# Side-chain swaps in a nanobody against a dehydratase medium subunit

The starting design is a 124-residue nanobody (VHH), modelled with its binding loops against a strand and a neighbouring helix of the target, a dehydratase medium subunit from Eubacteriales. All structures are predictions, and effects on binding are computed from their interfaces rather than measured.

Target sequence: MKYHKYEKPSIYIYYSSEIKDISTFNHVLFGIEEEGIPYEVREHKESHSFELSYKAAQDSRLAVGIGIHGSGKITLTFNKLKKGENLFVTTLDSGEEILRNLGANAGRLVKGIAFK

Starting nanobody: EVQLVESGGGLVQPGGSLRLSCAASGFTFSDYYMSWVRQAPGKGLEWIGRIFLRGVTDYNPSLESLVTISRDNSKNTLYLQMNSLRAEDTATYYCARDKKGALFGPGDLNVDVWGQGTTVTVSS

Numbering is sequential along each chain and follows no antibody scheme. In CDR1, the binder's Tyr33 hydrogen-bonds to target Ser94. In CDR2, Phe52 lies across the target strand at Val89, Thr90 and Thr91, while Val56 rests against target Ser71, Lys73 and Thr91. Binder Arg54 and Asp58 form salt bridges with target Asp93 and Lys73, respectively, and binder Thr57 makes a backbone hydrogen bond to that same lysine.

In CDR3, Leu103 nestles among target Phe88, Thr90, Asn101 and Leu102. The backbone of binder Phe104 pairs with that of target Val89, and binder Pro106 meets target Asn86 and Leu87. Each variant carries swaps in the nanobody and is compared with the current lead, the best design so far, from which it is made.

## Alanine in place of Phe52, lysine in place of Arg54

This pair of swaps is predicted to bind far worse than the starting design. Alanine removes the ring that covers target Val89, Thr90 and Thr91, while lysine keeps the charge facing target Asp93 but changes its geometry. No reliable pose emerges, and the two effects cannot be separated.

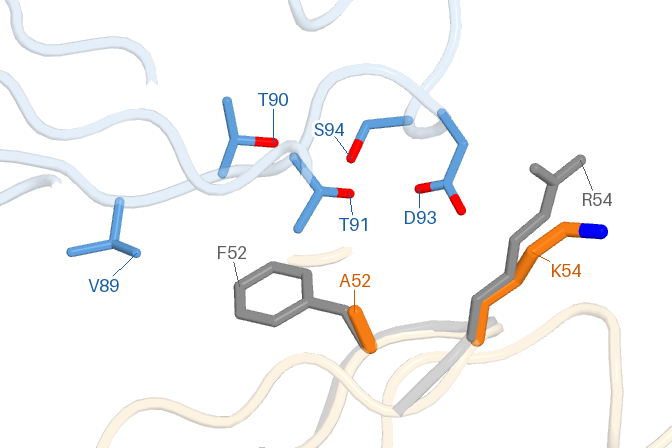
Alanine in place of Phe52 and lysine in place of Arg54, overlaid on the earlier pose, with old side chains gray, new ones orange and target Val89, Thr90, Thr91, Asp93 and Ser94 blue. Here and below, any dashes link polar atoms that lie close in one sampled model; the text counts only contacts that most of the models share.

## Proline in place of Phe104, glutamate in place of Asp108

The variant ranks higher and becomes the current lead, carrying both swaps forward. The backbone hydrogen bond between binder Phe104 and target Val89 disappears, and the proline only grazes target Phe88. Binder position 108 has no lasting target contact before or after. The contacts do not explain the gain, although proline may favor a useful loop shape.

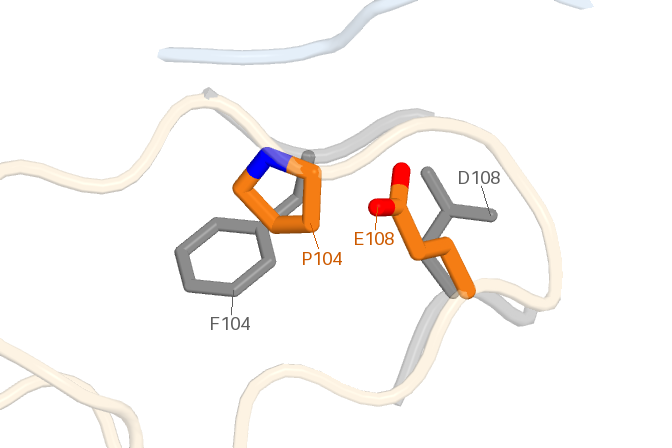
Proline in place of Phe104 and glutamate in place of Asp108, with no target residue near enough to draw.

## Histidine in place of Tyr33, tyrosine in place of Phe52, phenylalanine in place of Pro106

Together these swaps rank far below the current lead, and the binder cannot be placed with confidence. They shorten the hydrogen-bond partner of target Ser94, add a hydroxyl to the ring over the target strand, and put bulk where proline meets target Asn86 and Leu87. Any of them could be responsible.

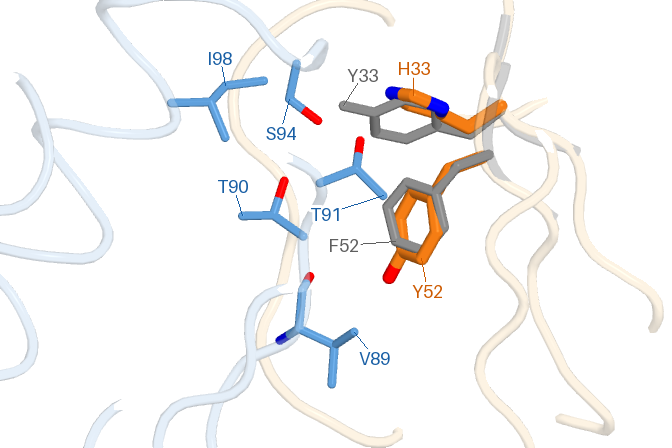
Tyrosine in place of Phe52 and histidine in place of Tyr33, overlaid on the earlier pose near target Val89, Thr90, Thr91 and Ser94.

## Phenylalanine in place of Leu103

This single swap makes predicted binding far worse. The binder's leucine fits among target Phe88, Thr90, Asn101 and Leu102, whereas the phenylalanine variant has no dependable pose. Both side chains are hydrophobic, which suggests that size and shape matter here and that a rigid ring fits poorly.

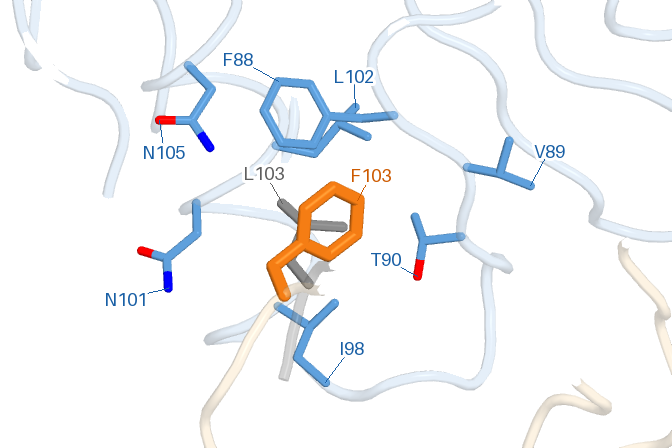
Phenylalanine in place of Leu103, among target Phe88, Thr90, Asn101 and Leu102.

## Phenylalanine in place of both Tyr33 and Leu103

The double swap ranks far lower, with no trustworthy placement. Binder position 33 loses the hydroxyl suited to bonding with target Ser94. However, phenylalanine at binder position 103 is already damaging alone, so the cost of losing that hydroxyl remains unknown.

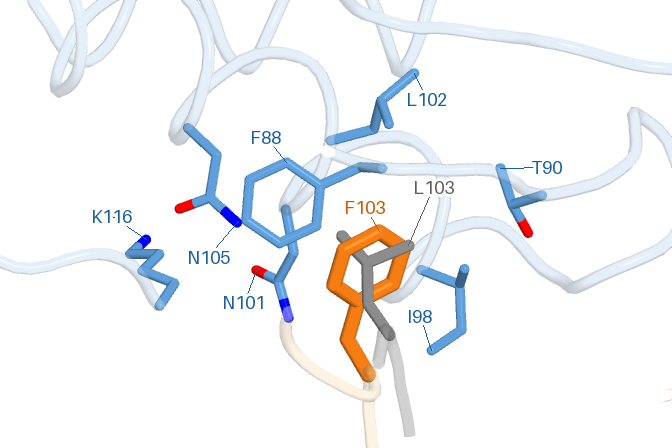
Phenylalanine in place of Leu103, with target Phe88, Thr90, Ile98, Asn101 and Leu102.

## Aspartate in place of Thr57, isoleucine in place of Leu103, leucine in place of Pro104

Predicted binding is far worse, and the pose is uncertain. In the current lead, Thr57 bonds to target Lys73, Leu103 sits between the target's strand and helix, and Pro104 brushes target Phe88. Isoleucine's branching near the backbone or the loss of proline's rigidity could disturb CDR3, but neither is tested alone.

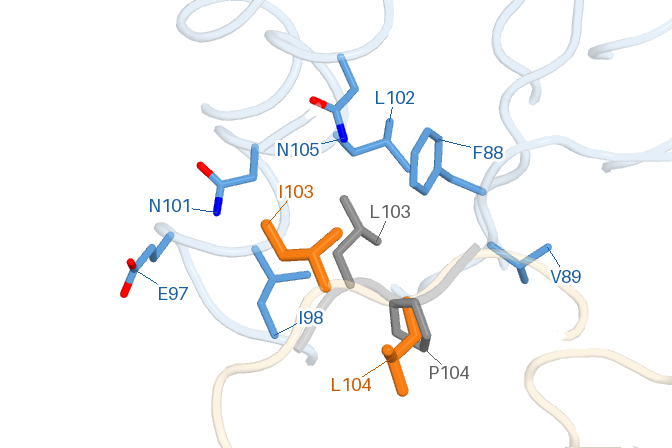
Isoleucine in place of Leu103 and leucine in place of Pro104, overlaid on the earlier pose near target Phe88, Val89, Asn101 and Leu102.

## Arginine in place of Gly101

With arginine here, the design ranks lower than the current lead. The binder's glycine only skims target Ile98, while arginine forms a salt bridge with target Glu97. An exposed charge pair may be worth too little to offset the loss of glycine's compactness and backbone freedom.

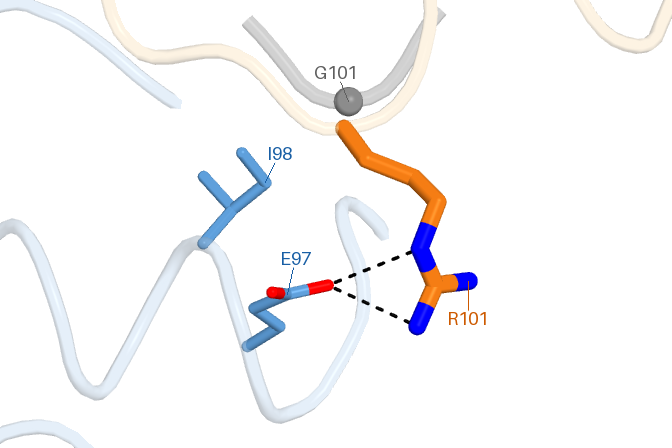
Arginine in place of Gly101, beside target Glu97 and Ile98.

## Valine in place of Thr57, histidine in place of Leu103, isoleucine in place of Pro106

This combination is predicted to bind far worse and yields no credible pose. Histidine brings a polar ring to the spot where leucine meets target Phe88 and Leu102, a plausible mismatch. The other swaps alter residues that contact target Lys73, Asn86 and Leu87, and may also contribute.

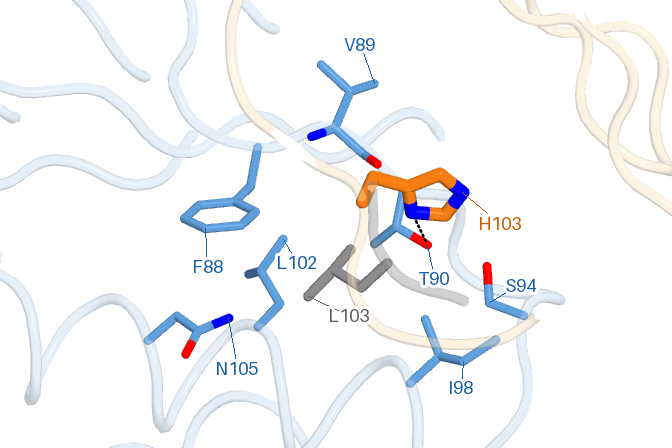
Histidine in place of Leu103, near target Phe88, Val89, Thr90 and Leu102.

## Serine in place of Phe52, asparagine in place of Val56, tryptophan in place of Ala102

The variant falls far down the ranking, with its placement unresolved. Polar side chains replace the hydrophobic pair lying against target Lys73 and Val89 through Thr91. Tryptophan also adds considerable bulk where alanine scarcely reaches target Ile98, so lost packing and crowding are both possible causes.

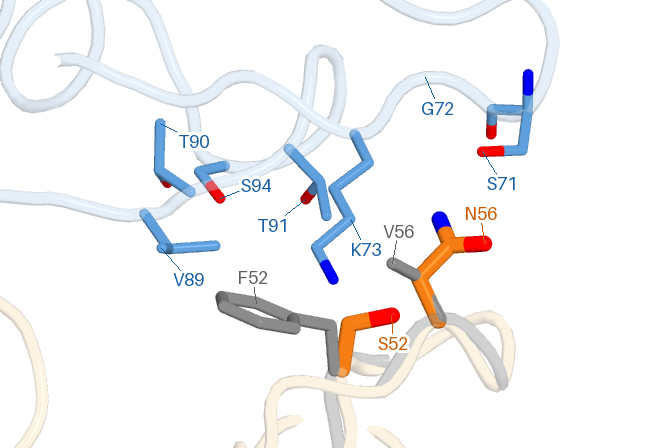
Asparagine in place of Val56 and serine in place of Phe52, overlaid on the earlier pose near target Lys73, Val89, Thr90 and Thr91.

## Leucine in place of Phe52

Leucine alone ranks far lower and leaves no convincing pose. It preserves the hydrophobic character of the binder's phenylalanine but lacks its broad, flat face. That shape seems important for covering target Val89, Thr90 and Thr91.

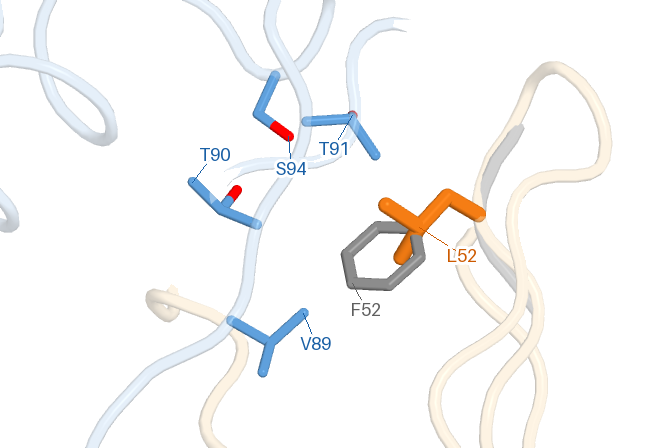
Leucine in place of Phe52, overlaid on the earlier pose beside target Val89, Thr90, Thr91 and Ser94.

## Valine in place of Tyr33, isoleucine in place of Val56, phenylalanine in place of Leu103

Far worse binding is predicted for this set, and its contacts cannot be assigned reliably. Valine's side chain cannot hydrogen-bond to target Ser94, and isoleucine adds bulk beside target Lys73 and Thr91. Neither can be judged, because the phenylalanine swap produces a large drop by itself.

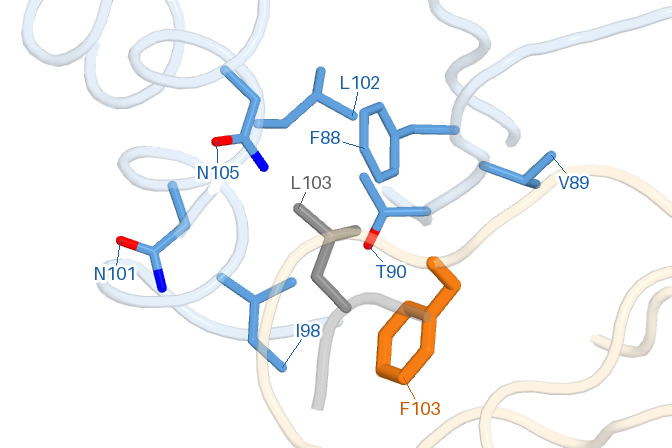
Phenylalanine in place of Leu103, shown with target Phe88, Val89, Thr90, Asn101 and Leu102.

## Asparagine in place of Tyr33, aspartate in place of Thr57

These polar swaps rank far lower, without a well-defined pose. Asparagine may be too short to reproduce tyrosine's bond to target Ser94. Aspartate might seem a match for target Lys73, but the existing contact there is a backbone hydrogen bond, which a negative side chain need not improve.

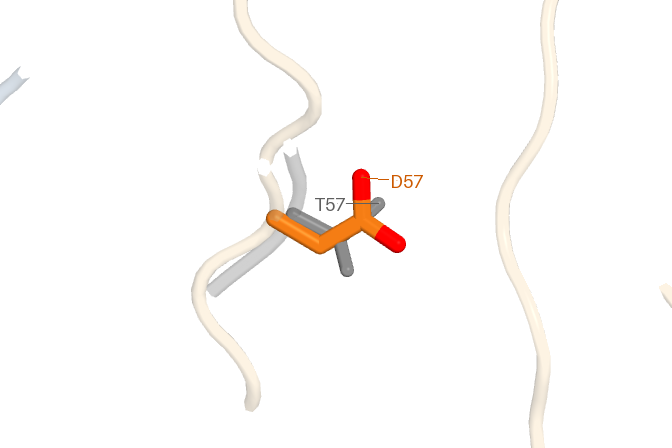
Aspartate in place of Thr57, overlaid on the earlier pose, with no target residue close enough to show.

## Isoleucine in place of Ala102

This variant is predicted to bind better and takes over as the current lead. Like alanine, isoleucine makes only glancing contact with target Ile98, but binder Pro106 now settles against target Phe88. The benefit may therefore be indirect, with the branched side chain adjusting how CDR3 lies.

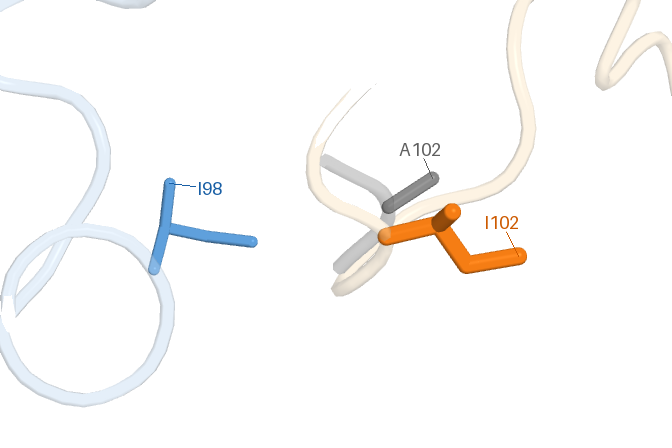
Isoleucine in place of Ala102, next to target Ile98.

## Valine in place of Asp98, serine in place of Pro106, alanine in place of Val111

The variant ranks higher, and all three swaps pass into the current lead. Binder positions 98 and 111 have no persistent target contact before or after. Serine gives up proline's packing against target Leu87 and Phe88 and just brushes target Asn86.

The pose shifts, however. Binder Lys100 now lies against target Ile98, binder Gly101 gains a backbone hydrogen bond to target Thr90, and binder Asp58 recovers the salt bridge to target Lys73 seen at the start. In exchange, Asp58 leaves target Val89, binder Arg54 loses its salt bridge with target Asp93, and binder Leu103 moves off target Phe88. The gain plausibly comes from this reseating, which cannot be credited to any one swap.

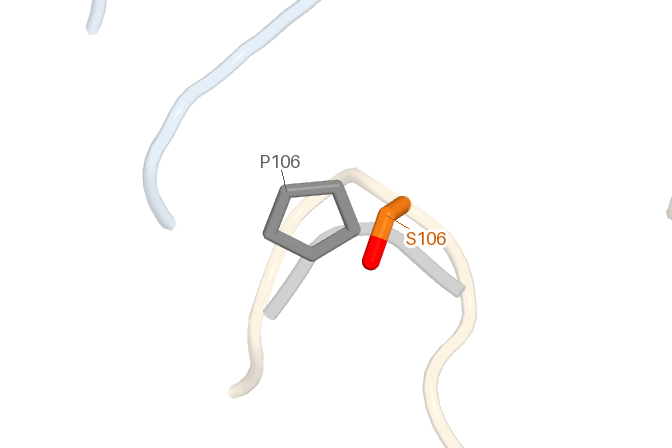
Serine in place of Pro106, with the earlier binder laid onto the variant's pose and no target residue near enough to draw.

## Alanine in place of Leu53, aspartate in place of Val98, phenylalanine in place of Pro104

Predicted binding drops far below that of the current lead, and no firm pose is found. Alanine trims a side chain resting on target Asp93. The other swaps restore starting residues at binder position 98, which lacks a stable contact, and position 104, which grazes target Leu87. Lost packing or an altered loop shape could account for the result.

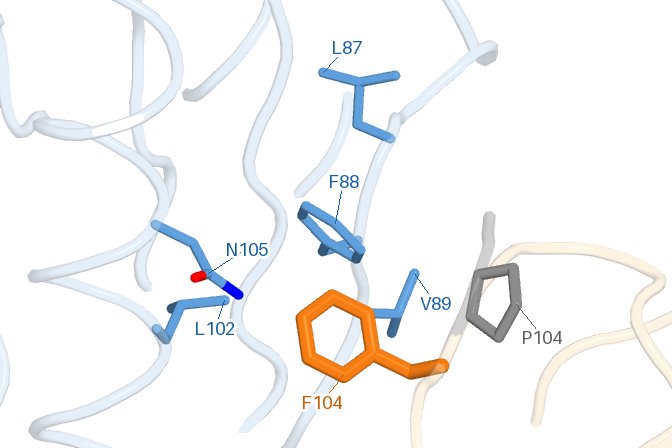
Phenylalanine in place of Pro104, overlaid on the earlier pose near target Leu87, Phe88 and Val89.

## Serine in place of Leu103

Serine ranks far lower and leaves the binder's position in doubt. In the shifted pose, binder Leu103 bonds backbone to backbone with target Val89. Serine could in principle make the same bond, so the leucine side chain probably helps hold this stretch of loop in place.

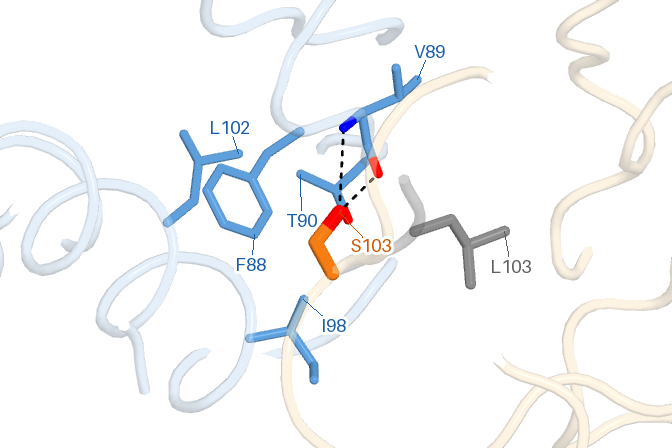
Serine in place of Leu103, near target Phe88, Val89, Thr90, Ile98 and Leu102.

## Leucine in place of Tyr33

The swap is predicted to bind far worse, with no reliable pose. In the current lead, Tyr33 hydrogen-bonds to target Thr90 and Ser94. Leucine has neither the ring nor the hydroxyl, which suggests that this site calls for a long side chain with a polar tip.

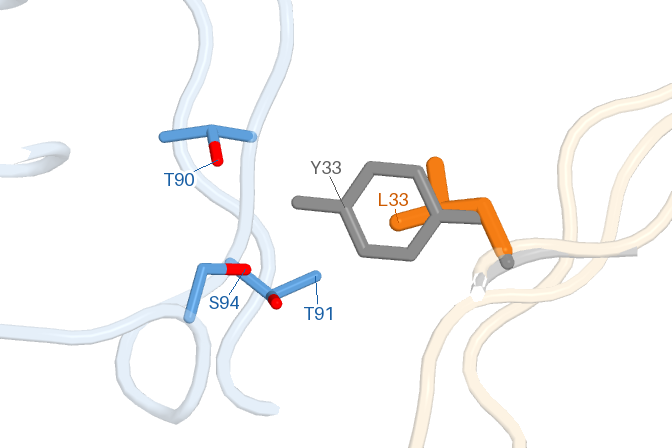
Leucine in place of Tyr33, overlaid on the earlier pose beside target Thr90, Thr91 and Ser94.

## Alanine in place of Arg54, glutamine in place of Lys100, tyrosine in place of Ile102

This variant ranks far lower and cannot be positioned with confidence. In the current lead, Arg54 rests on target Asp93, Lys100 on target Ile98, and Ile102 among target Phe88, Asn101 and Leu102. Tyrosine may be too large for that niche, though the other swaps could also cost packing.

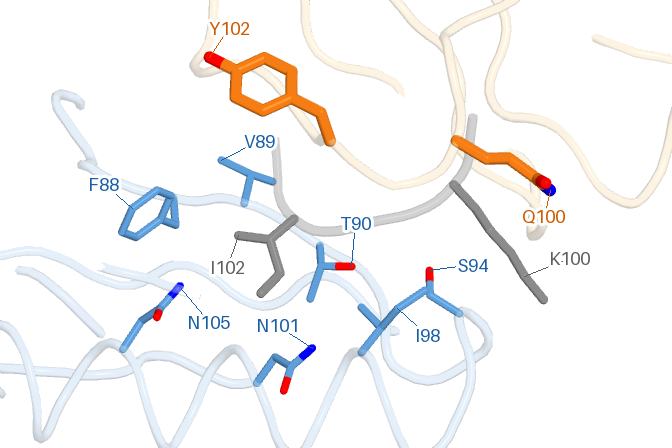
Tyrosine in place of Ile102 and glutamine in place of Lys100, overlaid on the earlier pose near target Phe88, Thr90, Ile98 and Asn101.

## The resulting design

The best design overall carries valine in place of Asp98, isoleucine in place of Ala102, proline in place of Phe104, serine in place of Pro106, glutamate in place of Asp108 and alanine in place of Val111, all in CDR3. It is predicted to bind far better than the start, with moderate confidence in the modelled interface.

Final nanobody: EVQLVESGGGLVQPGGSLRLSCAASGFTFSDYYMSWVRQAPGKGLEWIGRIFLRGVTDYNPSLESLVTISRDNSKNTLYLQMNSLRAEDTATYYCARVKKGILPGSGELNADVWGQGTTVTVSS

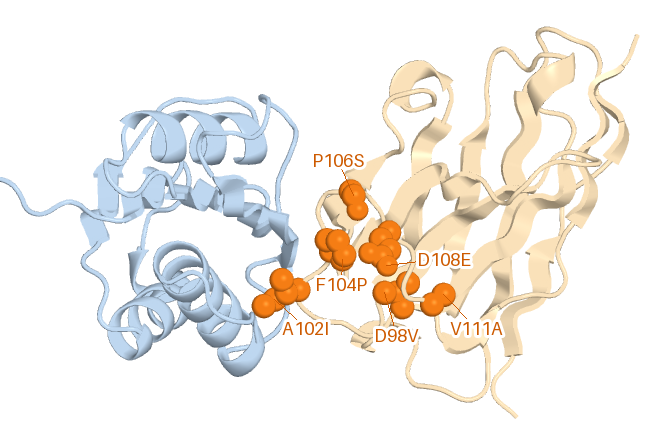
The whole final complex, with the target pale blue, the binder pale orange and side chains that differ from the start as orange spheres.

## What this target wants from a binder

The predictions favor tyrosine at binder position 33, hydrogen-bonding to target Thr90 and Ser94, and phenylalanine at position 52, covering target Val89 through Thr91. Around these, binder Leu53 and Arg54 rest on target Asp93, while binder Val56, Thr57 and Asp58 engage target Lys73 through packing, a backbone hydrogen bond and a salt bridge. None of these supporting positions is tested alone.

In CDR3, the favored arrangement puts Lys100 against target Ile98 and a branched hydrophobic residue, Ile102, among target Phe88, Asn101 and Leu102. Binder Gly101, Leu103 and Gly105 make backbone hydrogen bonds to target Thr90, Val89 and Leu87, respectively. The gains appear to owe much to how this loop sits along the target strand.

The predictions disfavor leucine at binder positions 33 and 52, phenylalanine or serine at 103, and arginine at 101 despite its salt bridge. They favor keeping the binder's Tyr33, Phe52, Gly101 and Leu103 while adjusting the surrounding CDR3 residues.